# Fitting a nanobody to the helices and tail of SdhE

The surface this nanobody covers on SdhE, an FAD assembly factor from Gammaproteobacteria, has two parts. One is a helical face rich in leucine, with polar residues around its edge. The other is the C-terminal tail, a short run of alanine, leucine and proline with exposed backbone.

Target sequence: MTSDGRLRWHCRRGMLELDLLLGAFLSQGFDALDEEGRLAFERLLAYPDQVLLEMLMGRMAPADPGIAYVVDQIKGAALPAA

Starting nanobody: QVQLQESGGGLVQAGGSLRLSCAASGSTFGILAMGWYRQAPGKLRELVAAISMLGWIKYADSVKGRFTISRDNAKNTVYLQMNSLKAEDTAVYYCNARSYEGGEVYDYWGQGTQVTVSS

The predicted pose of the binder on its target:
């Protein structure tokens, strides 16, 4: 069971770019994740802010396929729909 | 609230170029991405190009290699350089901004600017 309050706390990073992108994802894309995706999202949130930012910028490819999928979903929530 | 001001549309011959601009004003702190959609008569609105706050760029397949989106963060302005224009590019072009505010995602739209490509 995902704790909504705990998850929102971990998404508040104090860096504007991350706060906006993670917040938008929680609002727009998180509910569509299956259990494996939600667990991968929690693993992503355990990374330091700079590493997370580099993955989102596409400057670092996550080795974990689950994290790579979640990164793509976060990017999709920020961009206008096709 | 975000206000979007488009400029740069017009009439141009096939093979020509235009540069569209869209300036965002108001509460721009939460803007995640900006971009351009277009709608031709009798067709659905379609995404043309978008650029995120981190520099991710997405293009429609039909414009790849001909159009370039860019942004000037200091001016909260996004540009669409349209080269090698074709008759099928004729449409109203709308600026869009996607913003995260107060826990929700919002889309803001400009009034649109006409681009007409003549043979």
């Amino acid at each position: 069971m995902t704790s909504d309050g705990r998850l929102r706390w971990h998404c508040r990073r104090g860096m504007l770019e991350l706060d906006l992108l993670l917040g938008a994802f929680l609002s727009q894309g998180f509910d569509a994740l299956d259990e494996e995706g939600r667990l991968a999202f929690e693993r992503l949130l355990a990374y330091p802010d700079q590493v997370l930012l580099e993955m989102l910028m596409g400057r670092m490819a996550p080795a974990d396929p689950g994290i790579a999928y979640v990164v793509d979903q976060i990017k999709g929530a920020a961009l206008p729909a096709a | 609230q975000v206000q979007l001001q488009e400029s740069g549309g017009g009439l141009v011959q096939a093979g020509g170029s235009l540069r569209l601009s869209c300036a965002a004003s108001g509460s721009t702190f939460g803007i995640l991405a900006m971009g351009w959609y277009r709608q031709a008569p009798g067709k659905l609105r379609e995404l043309v190009a978008a650029i995120s706050m981190l520099g991710w760029i997405k293009y429609a397949d039909s414009v790849k290699g001909r159009f370039t989106i860019s942004r000037d963060n200091a001016k909260n302005t996004v540009y669409l350089q349209m080269n090698s224009l074709k008759a099928e590019d004729t449409a109203v072009y709308y600026c869009n901004a996607r913003s995260y505010e107060g826990g929700e995602v919002y889309d803001y739209w400009g009034q649109g600017t006409q681009v007409t490509v003549s043979s």

All structures and binding effects here are computed, and none has been tested by experiment. Residues are numbered sequentially along each chain, without an antibody numbering scheme. Each candidate makes one mutation in the working design, the best nanobody so far, and is compared with it.

## 1. K58R

The binder's Lys58, in CDR2, only grazes target Leu79, Pro80 and Ala82. Arginine leaves predicted affinity about the same, so the mutation is not kept. It rests against Leu79, but binder Trp56 loses a hydrogen bond to the target backbone, and the changes may offset each other.

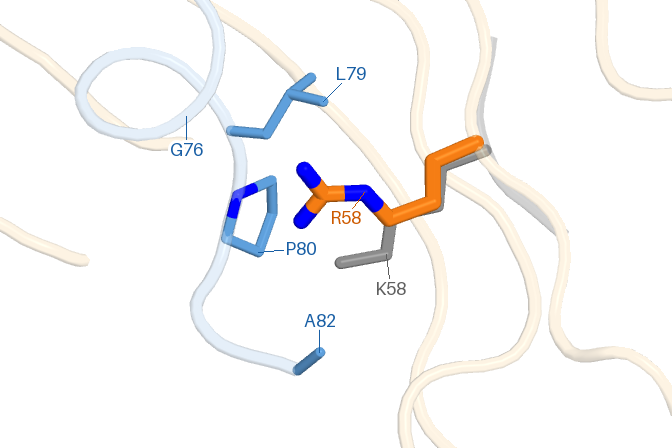
K58R near target Leu79, Pro80 and Ala82, with the old side chain in gray, the new one in orange and target residues in blue. These views use one predicted model apiece and draw its polar contacts as dashes; some don't hold up in repeat predictions, and the text doesn't count them.

## 2. M53I

Met53 in CDR2 lies against target Glu17, Leu20 and Leu21. Isoleucine brings a predicted gain and joins the working design. It retains Glu17 and Leu21 but gives up Leu20, and binder Leu32 also sheds contacts. The benefit may come from a stiffer, branched side chain that has less freedom to lose on binding.

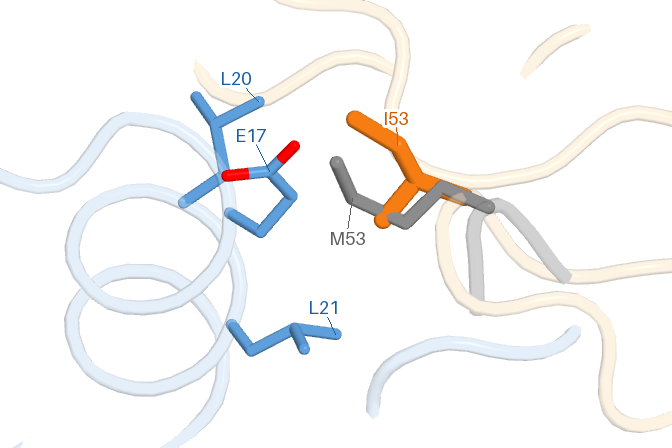
M53I beside target Glu17, Leu20 and Leu21.

## 3. L54G

Next door, Leu54 reaches target Glu17, Leu21, Leu53 and Met57. The glycine candidate underperforms in silico and is dropped. Only a faint touch on Met57 remains, so the mutation probably leaves a hydrophobic hollow between the helices unfilled.

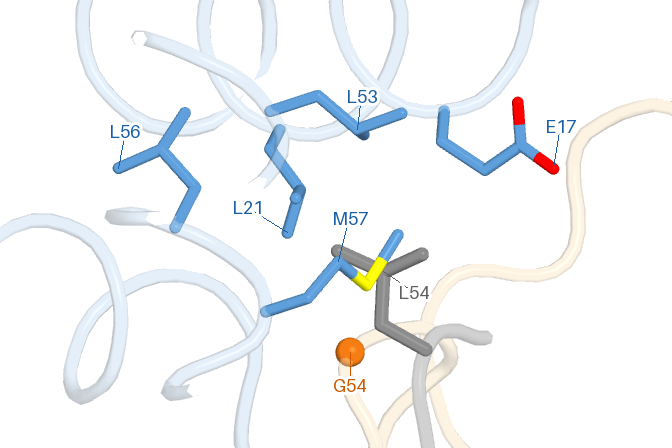
L54G among target Glu17, Leu21, Leu53, Leu56 and Met57.

## 4. V105P

Val105 in CDR3 sits against target Ala24 and Gln28. Proline causes a large predicted loss, and valine stays. The ring meets Gln28 but misses Ala24. Proline also restricts the backbone and removes its amide hydrogen, which could disturb the loop.

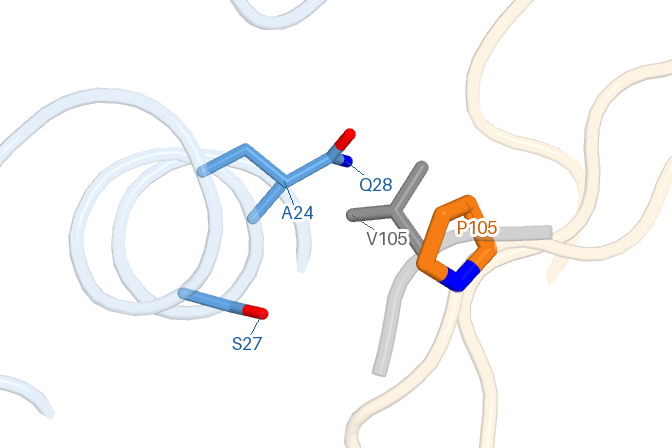
V105P beside target Ala24, Ser27 and Gln28.

## 5. K58G

In the current model, binder Lys58 leans on target Leu79. Removing its side chain makes no appreciable difference in silico, and the working design stands. Glycine hardly reaches Leu79. With lysine, arginine and glycine performing alike, this position seems to contribute little.

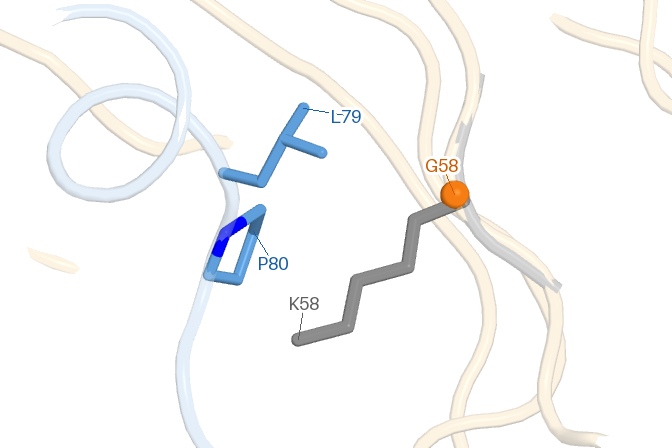
K58G near target Leu79 and Pro80.

## 6. V105H

Histidine now replaces the CDR3 valine that touches target Ala24 and Gln28. This is expected to reduce affinity and is set aside. Histidine keeps both partners and even hydrogen-bonds to target Ser27, so its contacts do not explain the loss. Considering proline too, the site may prefer valine's compact shape and its liking for an extended backbone.

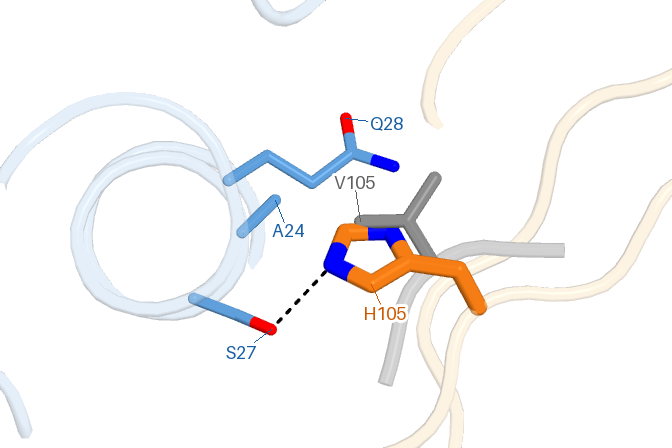
V105H with target Ala24, Ser27 and Gln28.

## 7. R98V

Arg98 in CDR3 runs along target Ala78, Leu79 and Pro80, hydrogen-bonding to the backbone of Ala77 and Leu79. The valine candidate underperforms by a wide margin in silico and is discarded. Valine just brushes Ala78 and has no side-chain hydrogen-bond donors. Arginine likely anchors the tail by reaching carbonyl oxygens where the helix ends.

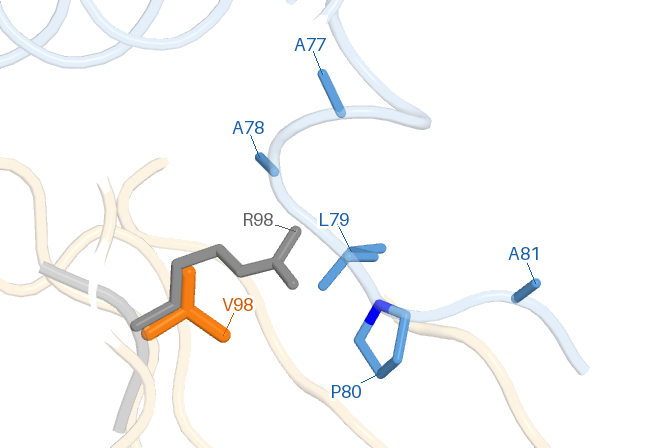
R98V along target Ala77 through Ala81.

## 8. S52T

Ser52 in CDR2 makes only glancing contact with target Leu79. Threonine is expected to enhance affinity and is carried forward. It merely skims target Ala78, but binder Leu32 regains target Leu20 and Leu21, and binder Ala33 meets Ala78, while binder Trp56 loses some packing. The added methyl group may act indirectly by settling the neighboring loops.

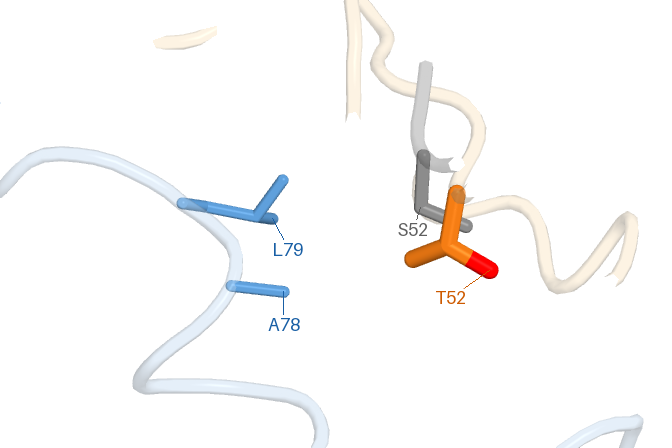
S52T near target Ala78 and Leu79.

## 9. G30A

Gly30 in CDR1 is at the fringe of target Leu20. With alanine, predicted binding is essentially unchanged, so glycine remains. The contact is still marginal, suggesting that the methyl group finds nothing to fill.

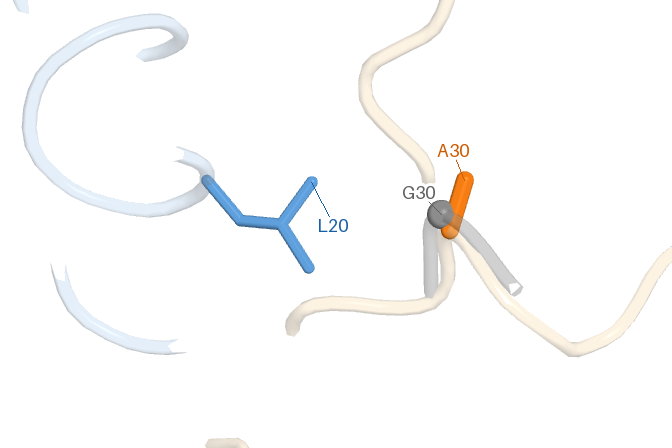
G30A near target Leu20.

## 10. F29S

The ring of Phe29, also in CDR1, rests on target Leu16. The serine candidate performs on a par with the working design in silico and is not adopted. Serine only grazes Leu16 and Leu20, so the aromatic contact appears dispensable.

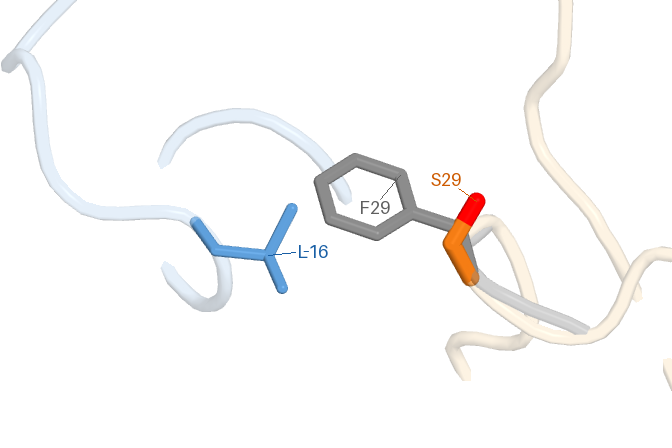
F29S beside target Leu16.

## 11. F29P

Proline takes its turn in place of the binder phenylalanine lying against target Leu16. There is no clear predicted gain or loss, and Phe29 stays. Proline makes light contact with Leu16 and Leu20. Tolerance of such different residues suggests that this edge of the interface carries little load.

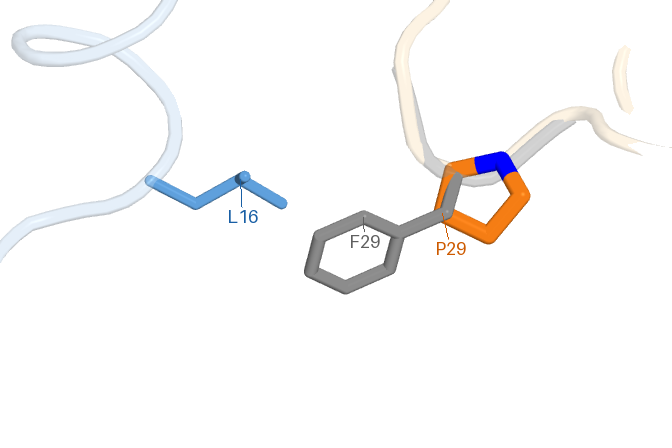
F29P beside target Leu16.

## 12. W56Y

The binder's Trp56, in CDR2, contacts target Met57 and Lys75. Tyrosine gives a predicted loss and is rejected. It touches the same residues, so the partners alone offer no explanation. Tryptophan's broader ring may cover the methionine and the lysine's hydrocarbon stem more fully.

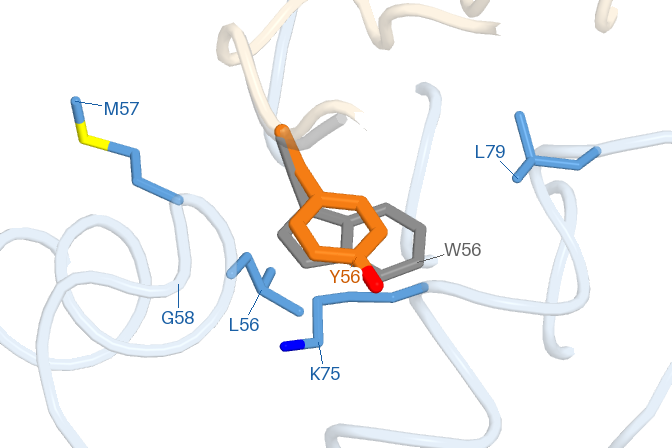
W56Y near target Leu56, Met57 and Lys75.

## 13. N96G

Asn96, at the base of CDR3, presses against target Pro80. The glycine candidate outperforms the working design in silico and replaces it. Glycine itself scarcely meets Pro80, but binder Ala33 now contacts target Leu79, and binder Asp107 hydrogen-bonds to the backbone of target Ala81. Removing the side chain plausibly lets the tail settle more snugly.

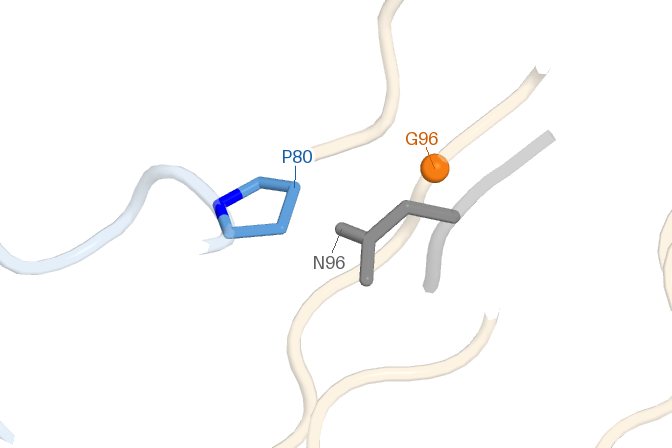
N96G beside target Pro80.

## 14. D107Y

Asp107 in CDR3 touches target Pro80 as well as bonding to the Ala81 backbone. Tyrosine is expected to reduce affinity sharply, so aspartate is retained. The new residue hydrogen-bonds to target Gln28 instead of holding the tail, and binder Arg98 loses its contact with Pro80. The bulky ring probably disrupts the tail's seating.

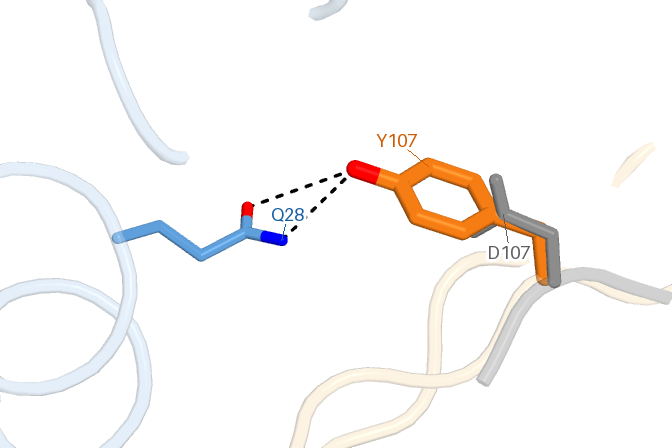
D107Y with target Gln28, shown with the old binder laid onto the new pose.

## 15. Y100W

Tyr100 in CDR3 covers target Leu20, Gly23 and Ala24 and hydrogen-bonds to the Gly23 backbone. Tryptophan is about neutral in silico and is not kept. It covers the same patch and bonds to target Ser27 instead. Either flat ring seems to suit the shallow surface left by glycine and alanine.

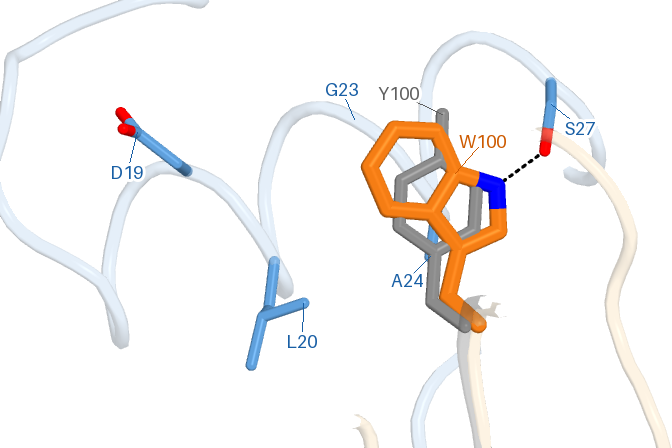
Y100W over target Leu20, Gly23, Ala24 and Ser27.

## 16. G30Y

Tyrosine replaces the CDR1 glycine that lies just within reach of target Leu20. Predicted affinity holds steady, and the working design is unchanged. Even this large ring hardly engages Leu20, so the position probably faces mostly solvent.

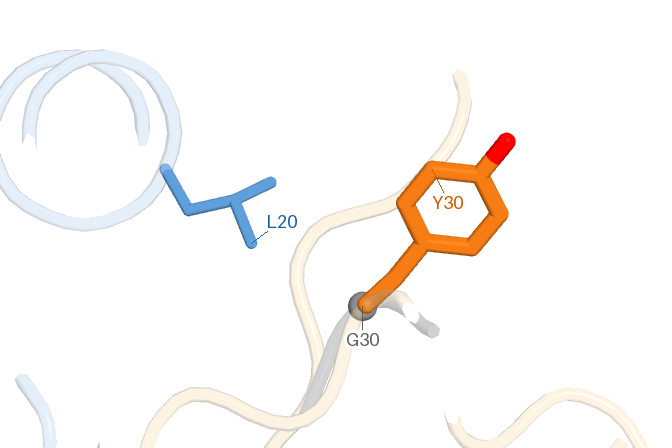
G30Y near target Leu20.

## What SdhE asks of a binder

The best design is candidate 13, carrying S52T/M53I/N96G. It shows a large predicted gain over the starting nanobody, and its interface is modeled with confidence.

Final nanobody: QVQLQESGGGLVQAGGSLRLSCAASGSTFGILAMGWYRQAPGKLRELVAAITILGWIKYADSVKGRFTISRDNAKNTVYLQMNSLKAEDTAVYYCGARSYEGGEVYDYWGQGTQVTVSS

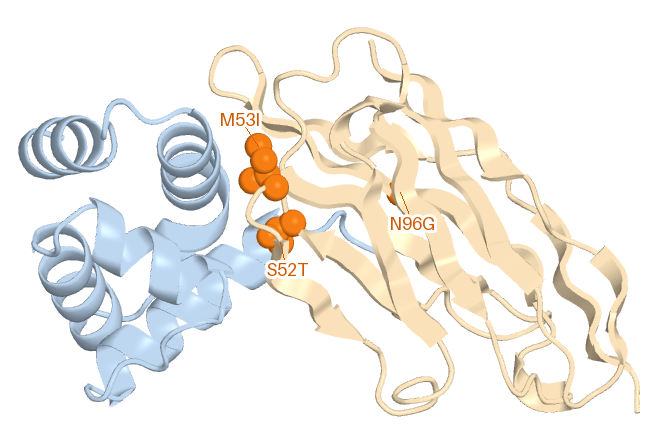
The final complex, with the target in pale blue, the binder in pale orange and side chains that differ from the start as orange spheres.

On the helical face, the predictions favor well-fitted hydrophobic side chains. Binder Ile53 and Leu54 cover the region around target Leu21, Trp56 spans target Met57 and Lys75, and Val105 meets target Ala24 and Gln28. At binder position 100, either tyrosine or tryptophan serves.

Along the tail, they favor backbone hydrogen bonds and room to settle. Binder Arg98 and Asp107 supply the bonds, Gly96 appears to leave space for target Pro80, and Thr52 seems to help indirectly.

The changes to avoid are those that strip away these tail anchors, shrink binder Leu54 or Trp56, or put proline or histidine in place of Val105. Binder positions 29, 30 and 58 tolerate every replacement tried, but none offers a predicted gain.